Antibody Fv variants against leucine-responsive regulatory protein

The target is leucine-responsive regulatory protein from Pseudomonadota.

Target sequence: MKRLGLDATDIRILGALQQHGPLSKSKLAEIANISATPCWARLDRLKAAGFIRGYHADIALERIADVTQVMVTVSLTHHRKADFDRFEDWVRRQDEITECVSTGGGMDYVMKTICPTLSAFQDLMQGMLNAELGVDRYMTYIATRVVKAGQPNIAKLAGSVPRDRTVRDPSEK

Starting Fv, numbered sequentially along each chain: VH: EVQLVQSGAEVKKPGSSVKVSCKASGYTFTDYYIHWVRQAPGQGLEWIGEIEVVQDYIKYNQKFKDRATLTVDKSTSTAYMELSSLRSEDTAVYYCARSAIRRISGAFDVWGQGTLVTVSS VL: DIQMTQSPSSVSASVGDRVTITCKASQSIGNRLAWYQQKPGKSPKLLIYKGSPPPSGVPSRFSDSGSGTDFTLTISSLQPEDFATYFCQQVSITPLTFGGGTKVEIK

Co-folded model of the target and the binder:
Amino acid sequence: MKRLGLDATDIRILGALQQHGPLSKSKLAEIANISATPCWARLDRLKAAGFIRGYHADIALERIADVTQVMVTVSLTHHRKADFDRFEDWVRRQDEITECVSTGGGMDYVMKTICPTLSAFQDLMQGMLNAELGVDRYMTYIATRVVKAGQPNIAKLAGSVPRDRTVRDPSEK
Amino acid sequence: EVQLVQSGAEVKKPGSSVKVSCKASGYTFTDYYIHWVRQAPGQGLEWIGEIEVVQDYIKYNQKFKDRATLTVDKSTSTAYMELSSLRSEDTAVYYCARSAIRRISGAFDVWGQGTLVTVSS
Amino acid sequence: DIQMTQSPSSVSASVGDRVTITCKASQSIGNRLAWYQQKPGKSPKLLIYKGSPPPSGVPSRFSDSGSGTDFTLTISSLQPEDFATYFCQQVSITPLTFGGGTKVEIK
Repeated sequence: MKRLGLDATDIRILGALQQHGPLSKSKLAEIANISATPCWARLDRLKAAGFIRGYHADIALERIADVTQVMVTVSLTHHRKADFDRFEDWVRRQDEITECVSTGGGMDYVMKTICPTLSAFQDLMQGMLNAELGVDRYMTYIATRVVKAGQPNIAKLAGSVPRDRTVRDPSEK
Repeated sequence: EVQLVQSGAEVKKPGSSVKVSCKASGYTFTDYYIHWVRQAPGQGLEWIGEIEVVQDYIKYNQKFKDRATLTVDKSTSTAYMELSSLRSEDTAVYYCARSAIRRISGAFDVWGQGTLVTVSS
Repeated sequence: DIQMTQSPSSVSASVGDRVTITCKASQSIGNRLAWYQQKPGKSPKLLIYKGSPPPSGVPSRFSDSGSGTDFTLTISSLQPEDFATYFCQQVSITPLTFGGGTKVEIK
């Protein structure tokens, strides 16, 4: 299947939503520098294509509670597809695990955990070991402070994606 | 109002297939898994599988892996479960249910009304 | 697969009675346990997940306890609307298995 490229107007819409969250029809069109009707049509297409997963508040958790944040690296004993699938299935079900990425090299996963207490974190790790997931070893890195939490630069990164030379719909511009 | 509304009851012959729909409304469809569960008459609940709507990531109960197919249509906020090679023991009420992907994952907080599938000659 | 063993399979009780339902997992599931109520002809309804009711609310007479492998649902003072079948479910790892159910009947 060919992949439709995003144009500069699409990128402005995505960037505006990333920065401001949901906006009125008129405000979004103003930022995108097009009229309201084609702006909203573009937004609908971007949502239907799955480019926008939703809107979420950025909550200052440190003002609400003292929590235990731990970065965890994990390696599995075996590296068959079924072994990865089993571990990842368990990870998806743990709301204390807020991020998990598969990595190459010496560890199989790096994940971020947020728990109300260190005891709750220890229970999560014991649960991981008791769930018979084929964990070989894991290492923990207690976060002492957040140095940076940013959002990707969509405009810069979109320019690095190879474009498929396909028929573009020029009427959308 | 959050709802999952399922297609109507079906009567099928052994060896045929059934496709049950589950239309979601009142929430952001792509923030959730859709699960399928069945309940034979007078019996307990049996999990068939799940689909992560945003990425079409699917897990099946191994019992159904060769016969069940889960799909979604994001444009209509509708999930589908197709079960092939039907047998009389597949007679059951089939439910769809949702669970959150990111924030409160795990529990099935909203269920469809159920779809009775009867398999008889 | 994680097997969920629920007991008793049925209980006959009177309004006002304390009813206790147990659920055992074949391996540790941490706190990844949900309880559902199902009335005849209806779909299951979430009662409690990880010790907390859903935002829509559930009467305070329903509570749960346990972690690891042994879990208990308690109805502190049974009401007429509580006559139903109750299911536990583990949500730790697929397949997301249910207990066999406990039918609570009027005596």

Every structure and binding outcome described here comes from prediction, and nothing has been measured.

The first variant carries L:Val91Tyr in CDR-L3 and is predicted to weaken binding. (H: and L: mark the antibody's heavy and light chains; residues without a prefix belong to the target.) The valine only grazes Arg93, and with tyrosine the complex has no reliable pose. So faint a contact does not explain the loss. The starting Fv remains the template, the running best on which each variant is built and against which it is judged.

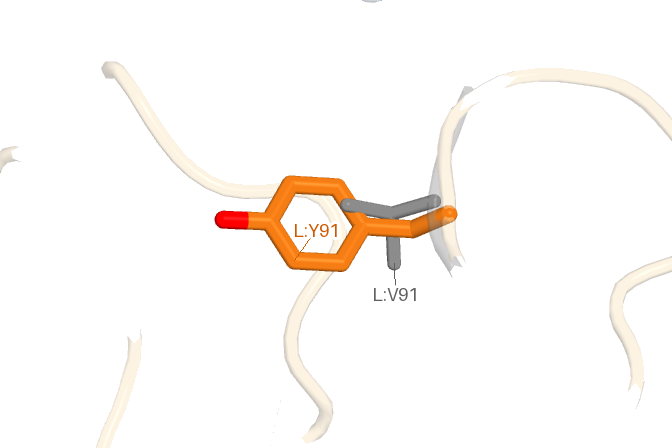
L:Val91Tyr, with the old side chain gray and the new one orange; target residues, blue in close-ups, are too distant to appear here. Here and below, any dashes link polar atoms that lie close in one sampled model; some don't hold up in repeat predictions, and the text doesn't count them.

H:Ile104Thr, in CDR-H3, is predicted to improve binding. The isoleucine has no consistent partner, whereas threonine brushes Asp95 in a target loop, and L:Gln27 now rests against Glu132. A smaller, polar side chain plausibly suits this charged neighborhood better than a bulky hydrophobic one. This variant becomes the template.

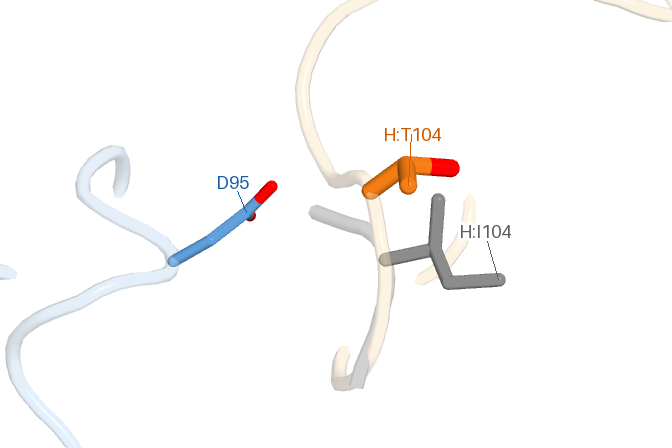
H:Ile104Thr beside target Asp95.

Pairing H:Glu50Gln with H:Val54Glu, both in CDR-H2, is predicted to be severely damaging. In the template, H:Glu50 forms a salt bridge with Arg93 and H:Val54 lies against Arg53; the variant cannot be placed on the target with confidence. Glutamine lacks the charge that the bridge requires, which is a likely cause, but the effects of the two mutations cannot be separated. Neither is kept.

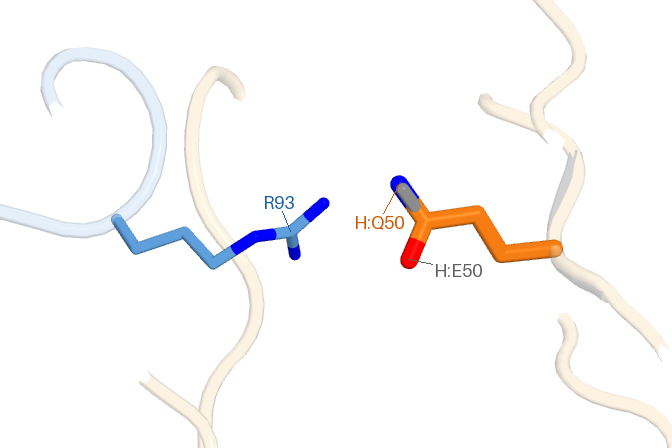
H:Glu50Gln with target Arg93, the variant overlaid on the template's pose.

With H:Tyr57Leu in CDR-H2, the Fv comes out behind in the prediction. Leucine packs against Arg92 as tyrosine does, and H:Thr104 gains a hydrogen bond to Asp95, but H:Val54 loses its contact with Arg53. A flat aromatic ring probably offers the arginine a better surface than a branched aliphatic group does. The tyrosine stays.

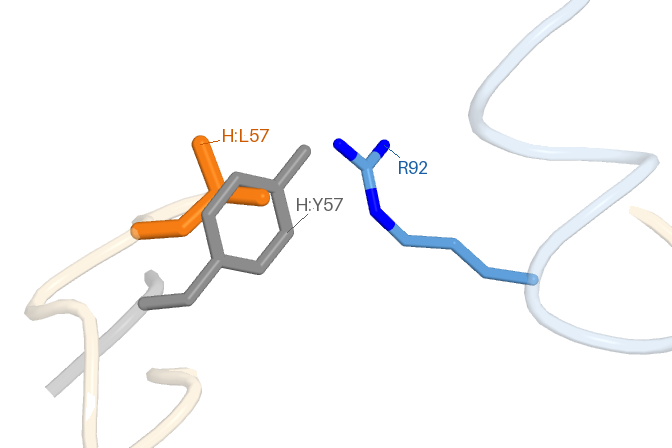
H:Tyr57Leu next to target Arg92.

The combination of H:Arg103Ile in CDR-H3 and L:Thr94Val in CDR-L3 is predicted to diminish binding sharply. H:Arg103 only skims Asp95, while L:Thr94 sits against the helical Asp89 and hydrogen bonds to it through both backbone and side chain. The variant yields no dependable pose. Valine has threonine's shape without its hydroxyl, so it may leave the carboxylate unsatisfied, though removing a positive charge near Asp95 could also matter. Both mutations are dropped.

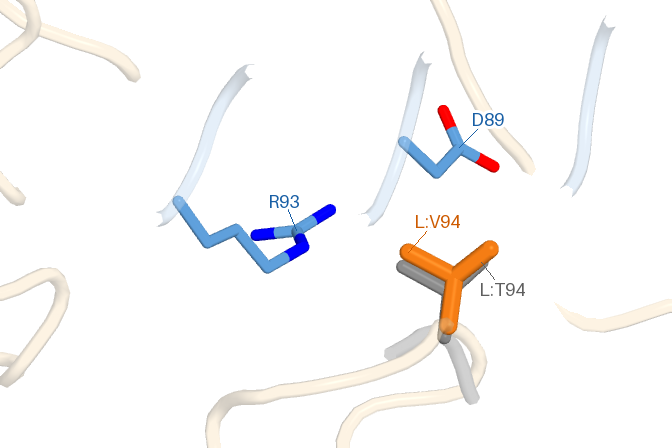
L:Thr94Val with target Asp89 and Arg93.

L:Ile93Leu, in CDR-L3, is predicted to strengthen binding. Isoleucine contacts Arg86 and Asp89; leucine keeps these and also reaches Trp90 and Leu133. The two side chains are the same size, but leucine branches farther from the backbone, which seems to bring its methyl groups onto this hydrophobic patch. The mutation joins H:Ile104Thr in the template.

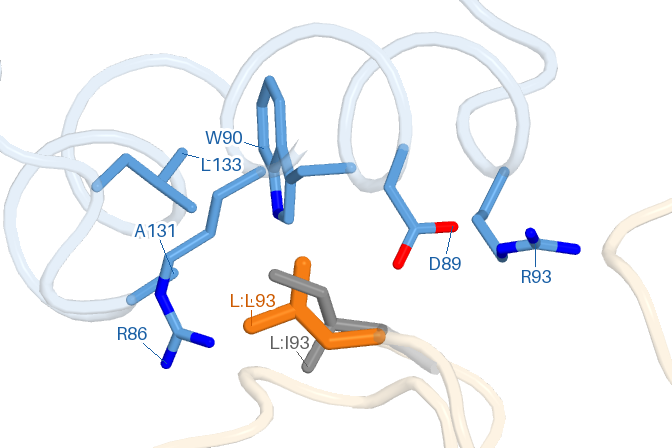
L:Ile93Leu among target Arg86, Asp89, Trp90 and Leu133.

Next is H:Gln55Phe in CDR-H2, which is predicted to impair binding. The ring lies against Arg53, which glutamine hardly reaches, but the nearby salt bridge between H:Glu52 and Arg92 disappears. The added packing apparently does not repay the loss of that charge pair, and the template is unchanged.

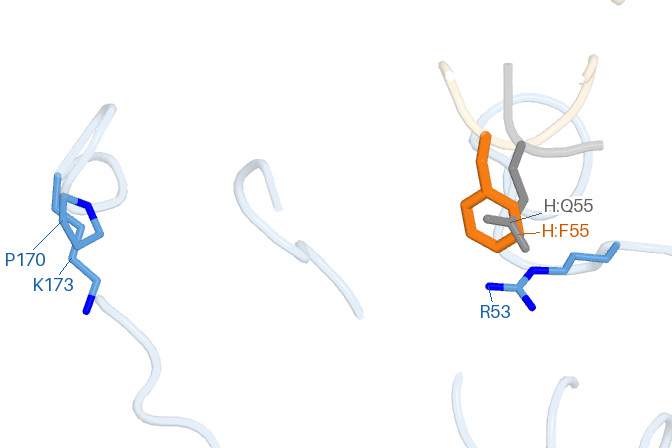
H:Gln55Phe with target Arg53, Pro170 and Lys173.

At the same position, H:Gln55Glu is predicted to be tolerated, with no clear gain or loss. Glutamate turns the glancing contact with Arg53 into both packing and a salt bridge. The contacts alone would suggest a benefit; the cost of stripping water from the two charges may cancel it. The template keeps its glutamine.

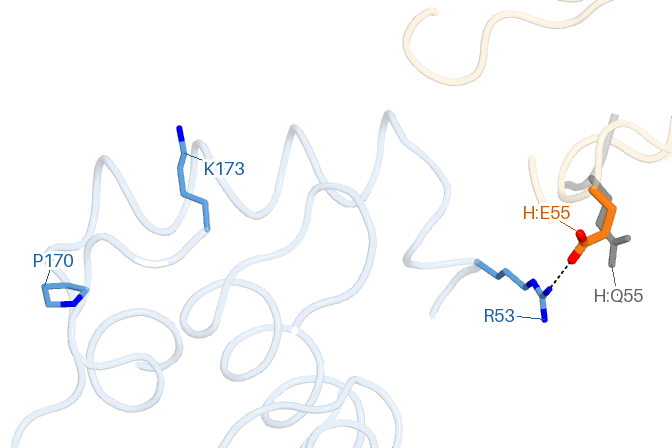
H:Gln55Glu near target Arg53, Pro170 and Lys173.

L:Val91Tyr, now made on the template containing H:Thr104 and L:Leu93, comes out level in the prediction. Tyrosine, like valine, makes only marginal contact with Arg93. H:Tyr33 gains a hydrogen bond to Arg92, while L:Leu96 stops packing against Arg93. The effect of this mutation therefore appears to depend on the surrounding sequence, although the contacts do not show why. It is not carried forward.

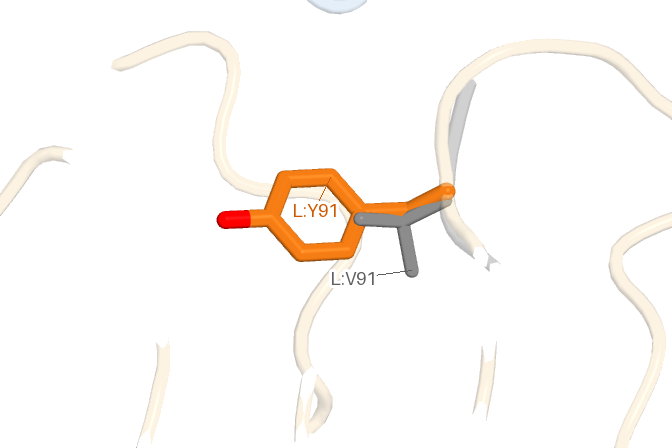
L:Val91Tyr, with no target residue near enough to draw.

H:Thr104Ser leaves predicted binding essentially unchanged. Serine brushes Asp95 just as threonine does, which suggests that the methyl group contributes little at this CDR-H3 position. Threonine is retained.

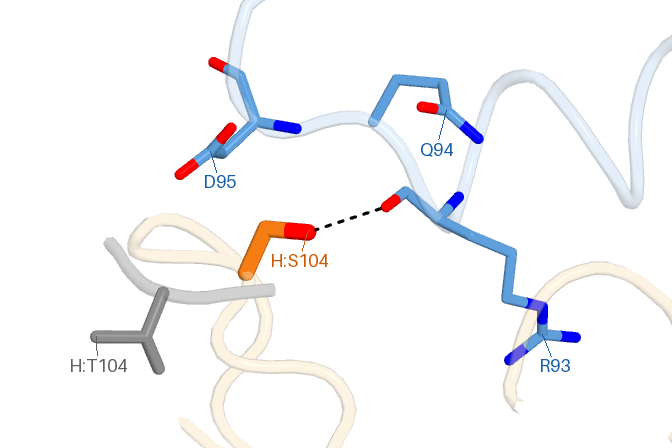
H:Thr104Ser with target Arg93, Gln94 and Asp95.

Removing the side chain altogether, in H:Thr104Gly, is also predicted to be tolerated without benefit. Glycine lightly touches Arg93, Gln94 and Asp95, and L:Leu96 loses its packing against Arg93. Since threonine, serine and glycine fare alike, the earlier gain here probably comes from removing isoleucine's bulk rather than from adding a hydroxyl. The template stays the same.

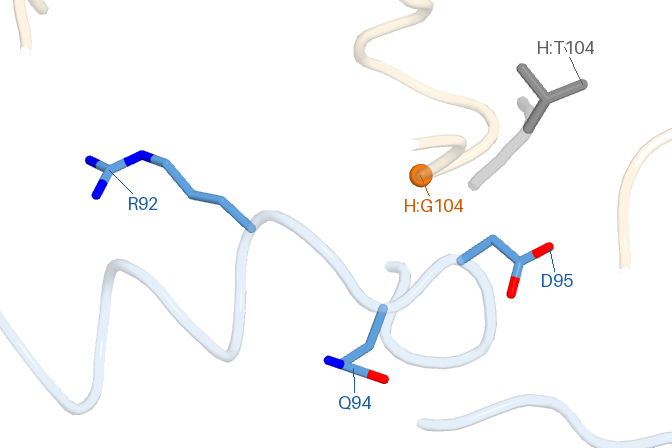
H:Thr104Gly with target Arg92, Gln94 and Asp95, the template overlaid on the variant's pose.

Back in CDR-H2, H:Tyr57Gln is predicted to weaken binding. Glutamine scarcely meets Arg92, the salt bridge from H:Glu52 to that arginine is lost, and the positive H:Lys59 now sits close to it. With both an aliphatic and a polar replacement behind tyrosine, the aromatic side chain looks important for seating Arg92. Tyrosine is kept.

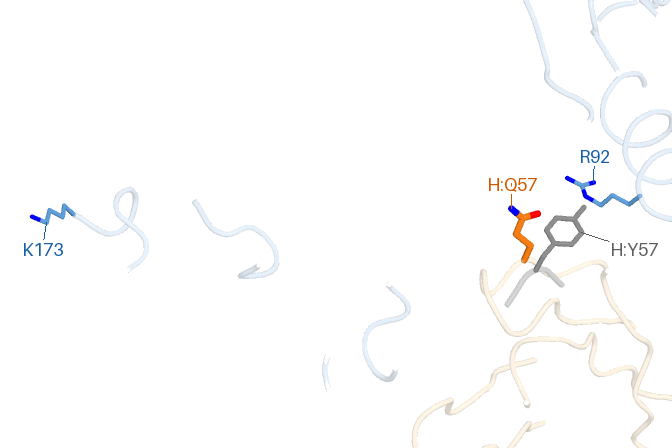
H:Tyr57Gln with target Arg92 and Lys173.

A variant carrying H:Thr104Ile and L:Leu93Gln comes out far behind in the prediction. No trustworthy pose remains to compare with the template, where H:Thr104 grazes Asp95 and L:Leu93 contacts Arg86, Asp89, Trp90 and Leu133. The first mutation restores the less favored isoleucine, and the second puts a polar amide where leucine meets hydrophobic side chains. Both may contribute, in unknown shares, and neither is adopted.

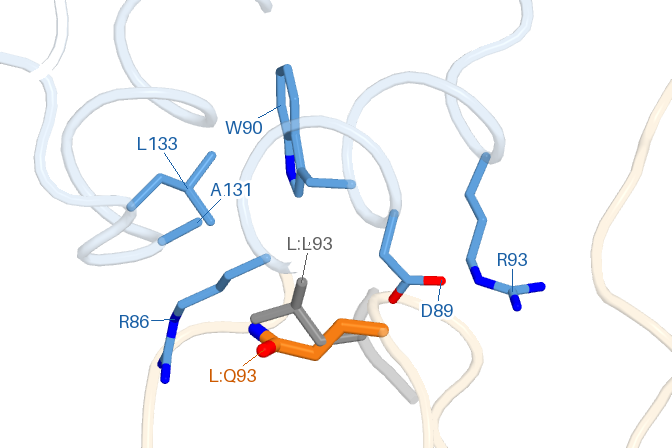
L:Leu93Gln among target Arg86, Asp89, Trp90 and Leu133.

Together, H:Tyr33Trp in CDR-H1 and H:Gln55Glu in CDR-H2 are predicted to boost binding. The larger indole packs against Arg92, which tyrosine only skims, and glutamate again rests on Arg53 and forms a salt bridge with it. CDR-H3 also engages further: H:Ile101 meets Asp95, and H:Arg102 both packs against and hydrogen bonds to His56. H:Glu50 is no longer close to the like-charged Asp89, although L:Leu96 gives up its contact with Arg93. Because H:Gln55Glu alone is neutral, the gain likely requires the tryptophan, whether by itself or in concert with the glutamate. Both enter the template.

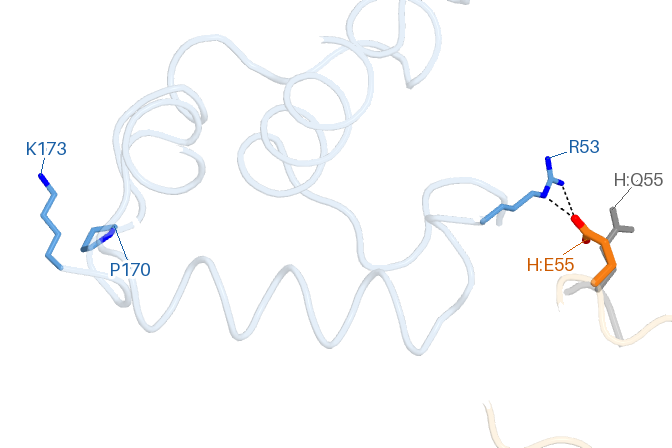
H:Gln55Glu with target Arg53, Pro170 and Lys173.

H:Glu50Asp, which shortens a CDR-H2 side chain by one methylene, is predicted to be highly damaging. The salt bridge to Arg93 survives, but its surroundings change. H:Ser105 loses its backbone-to-backbone hydrogen bond with Arg92 and its hydrogen bond to Arg93, and H:Arg102 no longer packs against His56. New contacts of H:Trp33 with Arg93 and of H:Tyr57 with Asp89 evidently do not compensate. The shorter acid may hold Arg93 only by shifting the interface at the expense of CDR-H3. Glutamate stays.

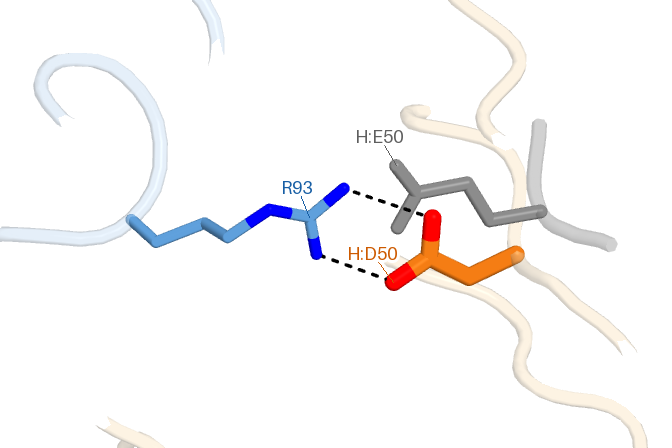
H:Glu50Asp beside target Arg93.

L:Val91Ala, in CDR-L3, is predicted to be neutral. Alanine grazes Arg93 as valine does. H:Ser105 loses its packing against Arg93 and L:Gln27 its hydrogen bond to Arg86, with no evident cost, so these contacts may be secondary. The valine is kept.

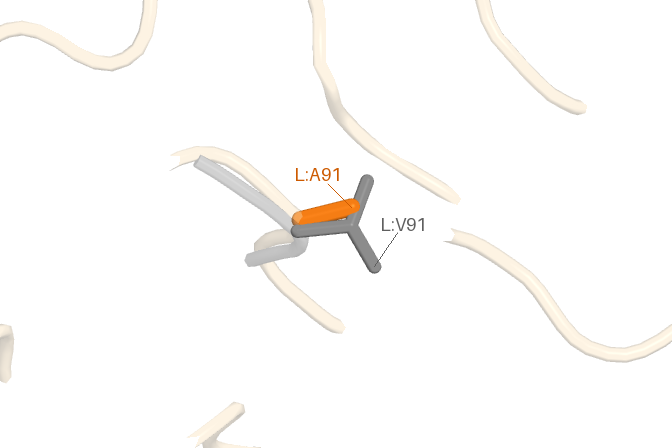
L:Val91Ala, with no target residue close enough to show.

The best design overall carries H:Tyr33Trp, H:Gln55Glu, H:Ile104Thr and L:Ile93Leu. It comes out far ahead of the starting Fv in the prediction, and its interface is modelled with confidence.

Final sequence: VH: EVQLVQSGAEVKKPGSSVKVSCKASGYTFTDYWIHWVRQAPGQGLEWIGEIEVVEDYIKYNQKFKDRATLTVDKSTSTAYMELSSLRSEDTAVYYCARSAIRRTSGAFDVWGQGTLVTVSS VL: DIQMTQSPSSVSASVGDRVTITCKASQSIGNRLAWYQQKPGKSPKLLIYKGSPPPSGVPSRFSDSGSGTDFTLTISSLQPEDFATYFCQQVSLTPLTFGGGTKVEIK

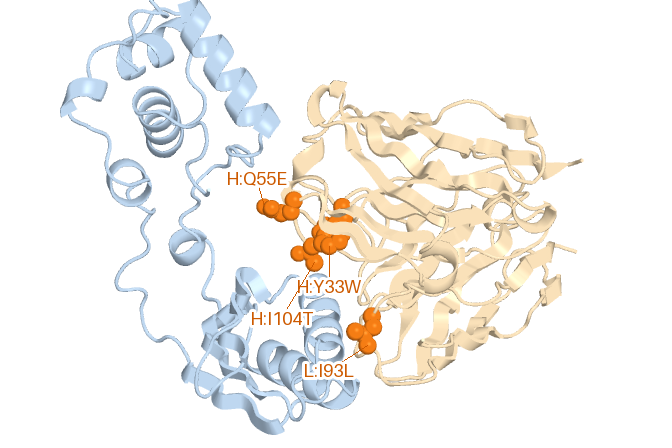
The whole final complex, with the target pale blue, the Fv pale orange and the side chains that differ from the start as orange spheres.

The predictions favor a binder that grips the target helix bearing Asp89, Arg92 and Arg93 and complements the charges around it. The arginines take glutamates, H:Glu50 for Arg93 and H:Glu52 for Arg92, and length appears to matter as well as charge at H:Glu50. Arg92 also favors aromatic neighbors, H:Trp33 and H:Tyr57. H:Ser105 hydrogen bonds to this helix, L:Thr94 supplies a hydroxyl for Asp89, and L:Leu93 gives the hydrophobic reach to Trp90 and Leu133. On the adjoining acidic loop, L:Lys50 pairs with Asp95 and Glu96, and L:Arg32 with Glu96, though no variant tests these basic residues.

H:Thr104 is best kept small, while H:Glu55 adds little alone and L:Val91 offers no gain from either substitution. The predictions disfavor shortening H:Glu50, replacing the ring of H:Tyr57, phenylalanine in place of H:Glu55 and isoleucine in place of H:Thr104. Neutralizing H:Glu50, removing the hydroxyl of L:Thr94 and making L:Leu93 polar also look risky, although each is seen only alongside another mutation.